# Reviewing a minibinder for a ketosteroid isomerase family protein

A phenylalanine on a surface loop marks the binding site of this target, a ketosteroid isomerase family protein from Cyanobacteriota. The binder is a helical protein of 64 residues. All structures and binding effects described here are computed rather than measured.

Target sequence: MSIANDISPTNESAATTDLTIEGIDEPVVLRYFETMNAGEYEATAVLFGDTGTMQPPFEQPIEGKEAIANYLEAEAKGMQLSPKEGIAESLDNDQTQIQVTGKVQTPLFGVNVSWIFLLSAEREILHTRIKLLASPQELLSLRR

Starting binder: QLSYEIIKNLPSIDLYVKLVKFVAENPDEENLDEAERIVKKYAEEKGKPKLYEAFKEVLKIFRQ

This is the structural model for those sequences.
Amino acid sequence: MSIANDISPTNESAATTDLTIEGIDEPVVLRYFETMNAGEYEATAVLFGDTGTMQPPFEQPIEGKEAIANYLEAEAKGMQLSPKEGIAESLDNDQTQIQVTGKVQTPLFGVNVSWIFLLSAEREILHTRIKLLASPQELLSLRR
Amino acid sequence: QLSYEIIKNLPSIDLYVKLVKFVAENPDEENLDEAERIVKKYAEEKGKPKLYEAFKEVLKIFRQ
Repeated sequence: MSIANDISPTNESAATTDLTIEGIDEPVVLRYFETMNAGEYEATAVLFGDTGTMQPPFEQPIEGKEAIANYLEAEAKGMQLSPKEGIAESLDNDQTQIQVTGKVQTPLFGVNVSWIFLLSAEREILHTRIKLLASPQELLSLRR
Repeated sequence: QLSYEIIKNLPSIDLYVKLVKFVAENPDEENLDEAERIVKKYAEEKGKPKLYEAFKEVLKIFRQ
């Protein structure tokens, strides 16, 4: 009799993501950032519902998986997203609103941003909006 | 220092931040007008009218 199941070391070989966001444990939100940072934009787009929308800064909302993937392929390369913390709010119809704050490293600047996600009851992204947190007034402090 | 040939290839966030910093550091009317022209041209070429609208709000702060 091999008693040795305790002797077989448990390999904790589970592929853990390095990404954690304080206050957020929604897998779809974590996967959004992981896939974005990996440059896997079709995988990002699949997280959206069929009529889901993404609204980057300075853009009208972009609707649908294919349009979202095409936008990301054209515009998101060279960006690194560093989400830090967030808050989840339950809404009617088992929807959830998630607000995440953190930073985006662009080719030239690190900018503070927030992401606002609306999740369906099935945990698909119905809408996400990316907002720059640096107001024009905050940028004016650079005049000093 | 502002070269449209270089700036036109920036992502819209970088262009916005760069030109806000430029006008904050160089707030005379000639430089504000040039920055506005650049952002307007970029927004038209890239189809991003909300970028130009956001930049116009910045310019109002300096054009008092």

That phenylalanine, target Phe58, meets the binder's first and third helices. The first helix also runs along target Thr106, Leu108 and Phe109, and both reach the helical stretch around target Leu139 and Arg143. Each design is built on and compared with the reference, the best binder so far, which is initially the starting sequence.

## The start of helix 1 and the loop before it

The Ile13Val + Asp14Asn replacement greatly reduces predicted affinity for the target. Binder Asp14 hydrogen-bonds to target Thr106 and the backbone of Leu108, whereas the neutral asparagine makes neither bond and only touches target Phe109. The smaller Val13 trades target Thr106 for Phe58 and Met79. The missing hydrogen bonds are a plausible cause, though the two replacements cannot be separated.

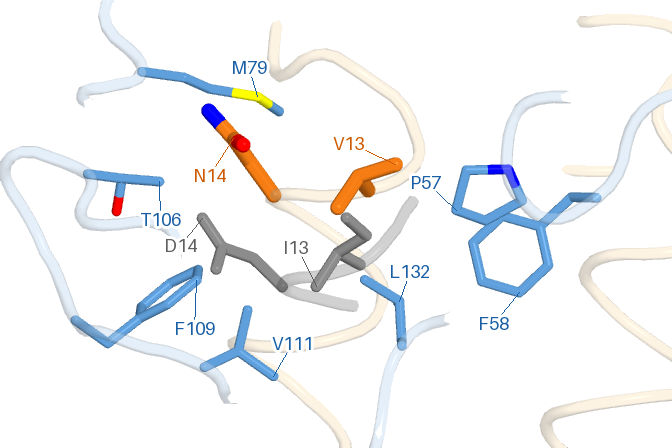
Ile13Val + Asp14Asn, with old side chains in gray, new ones in orange, and target residues including Phe58, Thr106 and Phe109 in blue. These views use one predicted model apiece and draw its polar contacts as dashes; the description keeps to bonds found in a majority of the models.

Ile13Asp + Asp14Leu + Ala24Glu may render the binder far less potent at binding than the reference, according to the prediction. The new residues cannot be placed reliably, so their contacts are unknown. Chemically, the design puts a charge where Ile13 meets nonpolar target Pro57 and Leu132, and removes the hydrogen-bonding side chain at 14. An acid at 24, near target Arg143 in the reference, does not rescue it.

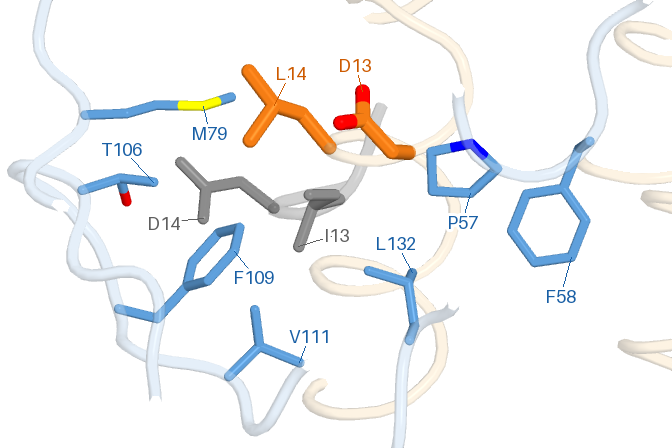
Ile13Asp + Asp14Leu, shown with target Pro57, Thr106, Phe109 and Leu132.

Pro11Asn is predicted to make a tighter binder, and it becomes the reference. The loop proline touches target Met79 and Pro107, while asparagine keeps only Met79. Binder Asp14 also loses its packing against target Thr106 but retains its hydrogen bonds. These contacts do not explain the gain; the loop may settle more easily without proline's rigid ring.

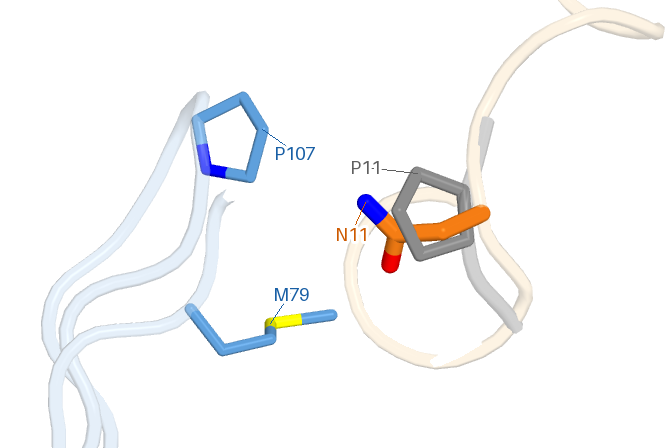
Pro11Asn, shown with target Met79 and Pro107.

The Asp14Asn + Ala24Gly + Ala54Lys replacement sharply reduces computed affinity. Asn14 still bonds to target Thr106 but not to the Leu108 backbone. Gly24 gives up target Arg143 and only grazes Leu140, while Lys54, in helix 3, stays against target Phe58. Both the lost backbone bond and glycine's tendency to destabilize helices could contribute.

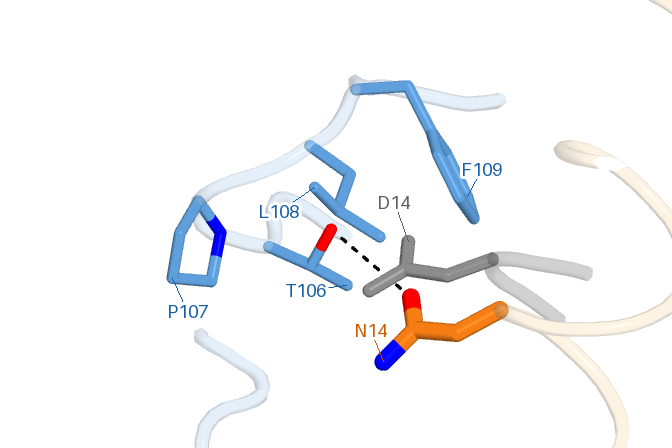
Asp14Asn, shown with target Thr106, Pro107, Leu108 and Phe109.

## Helices 1 and 3 and the target's loops

Lys18Ser + Lys50Leu may render the binder more potent in modelled binding, and both replacements are carried forward. In helix 3, Lys50 touches only target Phe58, whereas leucine also lies against Glu59 and Gln60. Ser18 keeps the lysine's contact with target Phe109. Broader coverage of the target loop by a nonpolar side chain is a reasonable explanation, but neither replacement is tested alone.

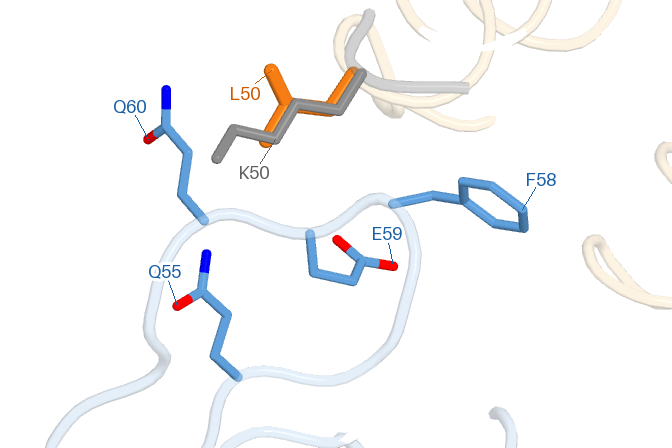
Lys50Leu, shown with target Gln55, Phe58, Glu59 and Gln60.

Asn11Arg is expected to make a much looser binder than the reference. Arginine keeps target Met79 and adds hydrogen bonds to the backbone of target Glu75 and Lys77. However, binder Asp14 loses its bond to the target Leu108 backbone, Ile13 leaves target Thr106, and Ser18 leaves target Phe109. The long side chain seems to gain its own contacts by unseating helix 1.

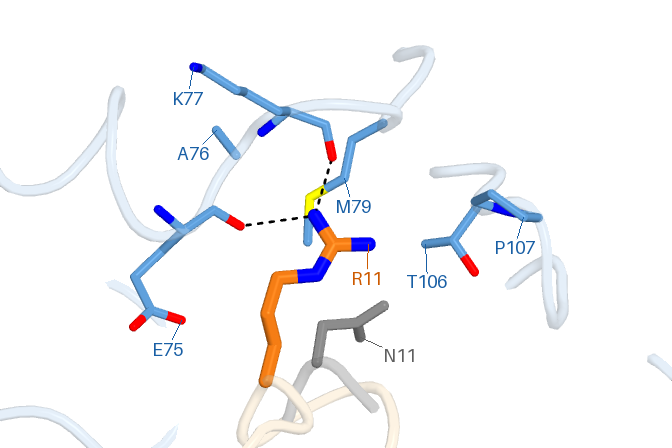
Asn11Arg, shown with target Glu75, Lys77, Met79 and Thr106.

The Asp14Asn + Ala24Leu replacement greatly reduces predicted affinity. Where Ala24 now touches only target Leu140, leucine also reaches Leu139 and Arg143, with a backbone hydrogen bond to the latter. Asn14 again keeps the bond to target Thr106 and loses the one to Leu108. A charged carboxylate probably suits this loop better than an amide, and extra contact at 24 does not appear to compensate.

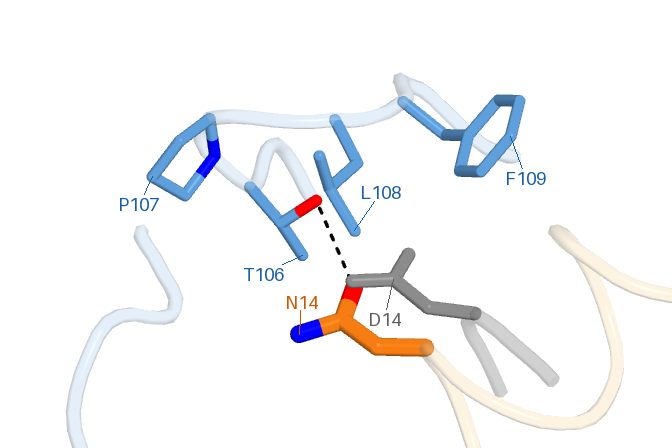
Asp14Asn, shown with the target segment from Thr106 to Phe109.

## Around target Phe109 and the C-terminal helix

Ser18Leu + Glu25Trp + Val58Phe may leave the binder about as potent as the reference in predicted binding, so the reference stands. Leu18 meets target Phe109 as serine does. Trp25 just brushes target Arg144, where glutamate has no lasting contact, and the binder's new Phe58, in helix 3, rests more fully on target Pro136 than valine does. Added bulk at these positions brings no evident net benefit.

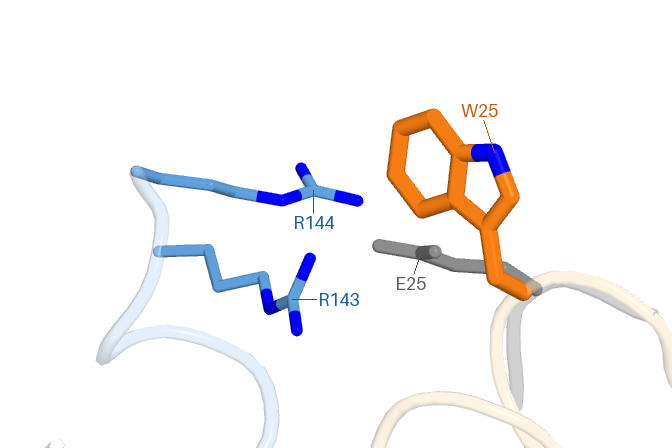
Glu25Trp, shown with target Arg143 and Arg144.

Lys21Arg likely makes the modelled binder neither tighter nor looser. Both long, positively charged side chains reach from helix 1 to target Phe109, and arginine also touches Leu142. That extra contact appears to be worth little, and lysine stays.

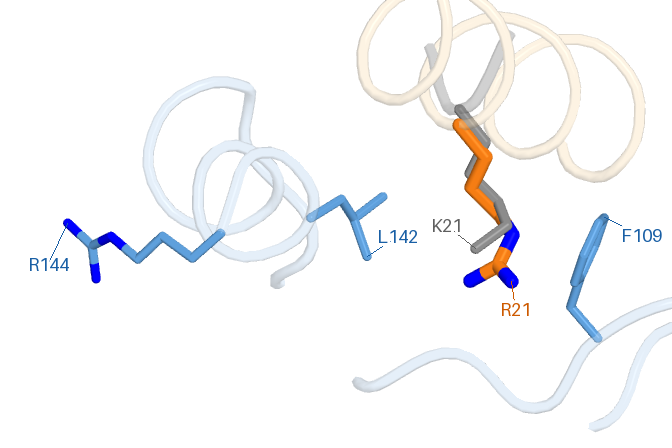
Lys21Arg, shown with target Phe109, Leu142 and Arg144.

The Val17Ala + Val20Ile + Glu25His replacement reduces computed affinity. These helix 1 positions keep their partners: 17 touches target Phe109, 20 touches target Leu139, and 25 has none that persists. The contacts therefore do not explain the loss. Alanine may cover the aromatic ring less well, but its effect is not isolated.

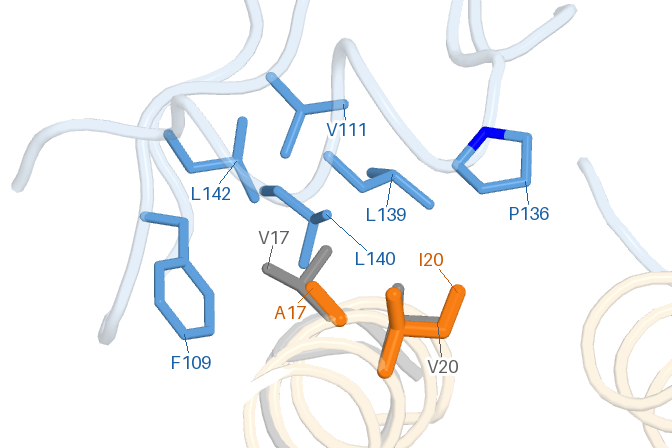
Val17Ala + Val20Ile, shown with target Phe109, Val111 and Leu139.

## The length of helix 1

Tyr16Phe may render the binder about equally potent in predicted binding. Without its hydroxyl, the ring still meets target Phe58 but no longer reaches Leu132. The hydroxyl and that contact thus seem dispensable, and the reference keeps tyrosine.

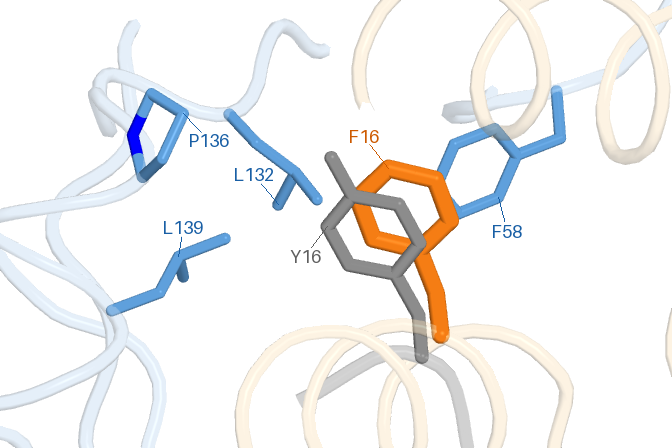
Tyr16Phe, shown with target Phe58, Leu132, Pro136 and Leu139.

Val17Leu + Val20Thr is expected to make the binder neither tighter nor looser. Leu17 keeps target Phe109, while the more polar Thr20 nearly loses target Leu139. Binder Ser12 gains hydrogen bonds to target Glu75, and Ile13 leaves target Thr106. Gains and losses may cancel, and the design is set aside.

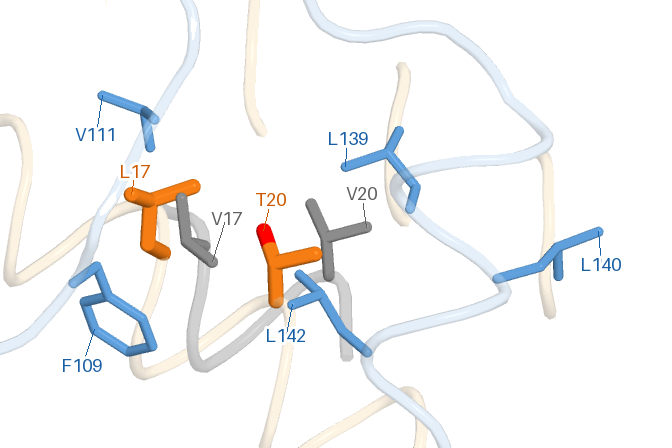
Val17Leu + Val20Thr, shown with target Phe109, Val111 and Leu139.

The Ser12Ala + Lys21Arg + Glu30Ala replacement is roughly neutral with respect to predicted affinity. Ala12 touches target Phe58 more fully than serine does, and Arg21 keeps target Phe109 while bonding to the backbone of Leu139, Leu140 and Leu142. Position 30, in helix 2, stays out of the interface. The new hydrogen bonds may merely replace bonds to water, which would fit the neutral result for Lys21Arg alone.

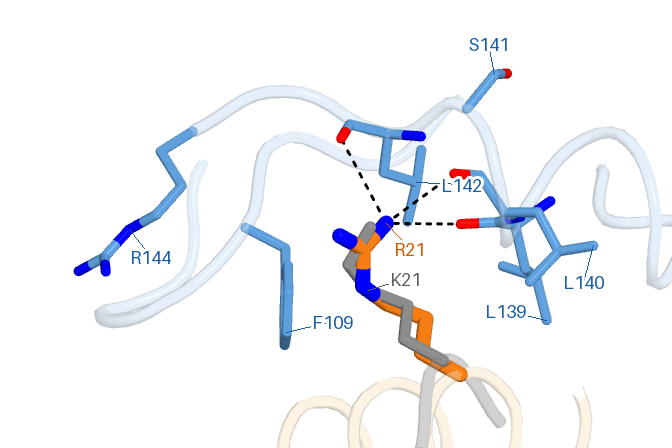
Lys21Arg, shown with target Phe109, Leu139, Leu140 and Leu142.

Asn11Asp + Tyr16Trp + Glu25Asn may render the binder far less potent in computed binding. The contacts offer no explanation: Asp11 still touches target Met79, Trp16 still meets target Phe58 and Leu132, and position 25 remains unengaged. A negative charge near target Glu75 or crowding by the larger ring could be responsible.

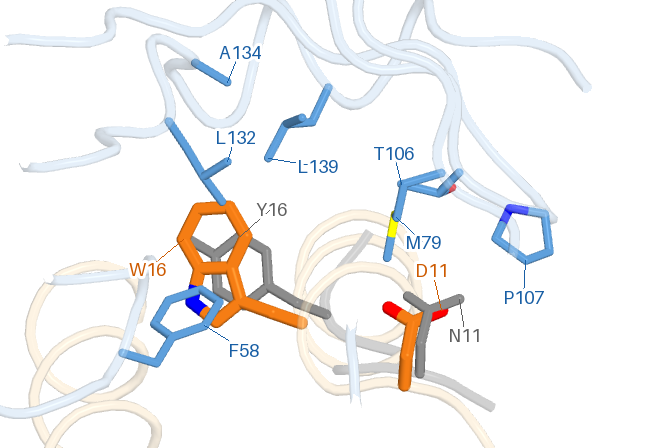
Asn11Asp + Tyr16Trp, shown with target Phe58, Met79 and Leu132.

Val20Pro is predicted to make a looser binder. Valine sits against target Leu139, whereas proline only skims Leu139 and Leu140. Proline also lacks the backbone NH needed within a helix, so distortion may add to the poorer packing. Closer contact between binder Ser12 and target Phe58 does not offset this.

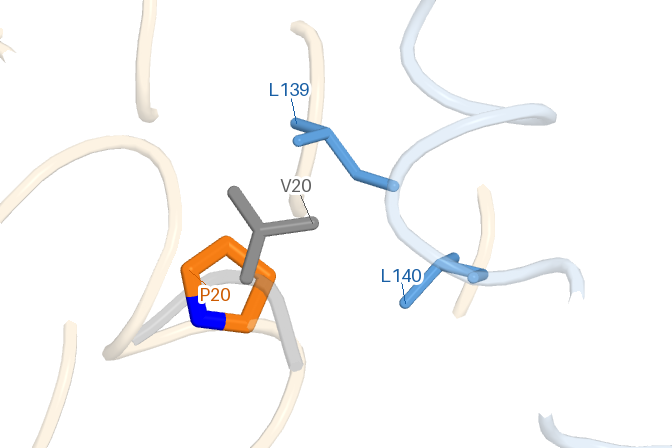
Val20Pro, shown with target Leu139 and Leu140.

The Ser18Ile replacement is about neutral for modelled affinity. Isoleucine touches target Phe109, as serine does. Together with the earlier design containing Leu18, this suggests that a larger nonpolar side chain has little to gain here.

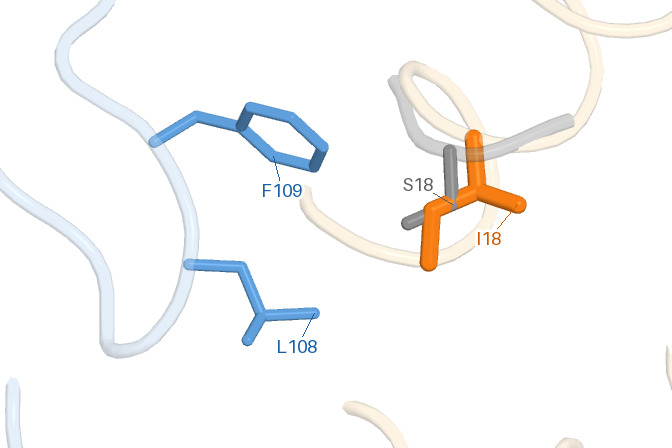
Ser18Ile, shown with target Leu108 and Phe109.

Ile6Asp + Val17Leu + Leu19Ala may render the binder more potent in predicted binding, and it becomes the reference. Leu17 retains target Phe109, while loop position 6 and helix position 19 have no lasting target contact before or after. Binder Ser12 gains hydrogen bonds to target Glu75, and Ile13 leaves target Thr106. The same shifts accompany the neutral Val17Leu + Val20Thr, so they cannot alone explain the gain. Keeping Val20, or an indirect effect of positions 6 and 19, may make the difference.

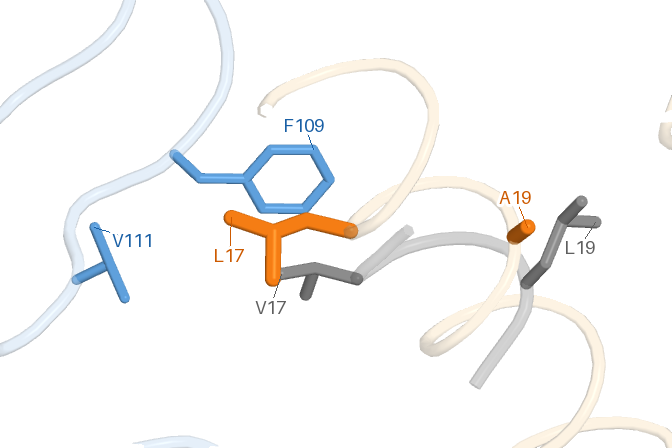
Val17Leu + Leu19Ala, shown with target Phe109 and Val111.

## The whole interface

The best design carries Ile6Asp + Pro11Asn + Val17Leu + Lys18Ser + Leu19Ala + Lys50Leu. It is predicted to bind far better than the starting binder, and its interface is modelled with confidence.

Final binder: QLSYEDIKNLNSIDLYLSAVKFVAENPDEENLDEAERIVKKYAEEKGKPLLYEAFKEVLKIFRQ

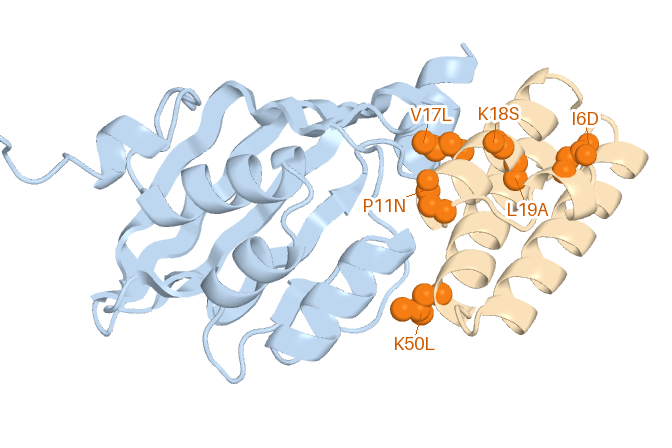
The final complex, with the target in pale blue, the binder in pale orange, and side chains that differ from the start as orange spheres.

The predictions most consistently favor aspartate at binder position 14, bonded to target Thr106 and the Leu108 backbone. Every design that replaces it fares far worse, although always alongside other replacements, and so does Asn11Arg, which disturbs it indirectly. Nearby, they favor asparagine at 11 over proline or arginine. The best design also keeps nonpolar Ile13 against target Met79 and Leu132, and has Ser12 bonded to target Glu75.

Around target Phe58, the favored arrangement is an aromatic ring at binder position 16 with nonpolar Leu50, Leu51 and Ala54, while binder Lys48 pairs with target Glu59 and Glu75. Medium-sized aliphatic side chains suit position 17, facing target Phe109, and position 20, facing target Leu139. Binder Ile61 and Phe62 cover target Pro136 and Arg143. Extra bulk at 18 and arginine at 21 bring no predicted gain. The predictions argue against proline at 20, and against any added contact that comes at the expense of the Asp14 hydrogen bonds.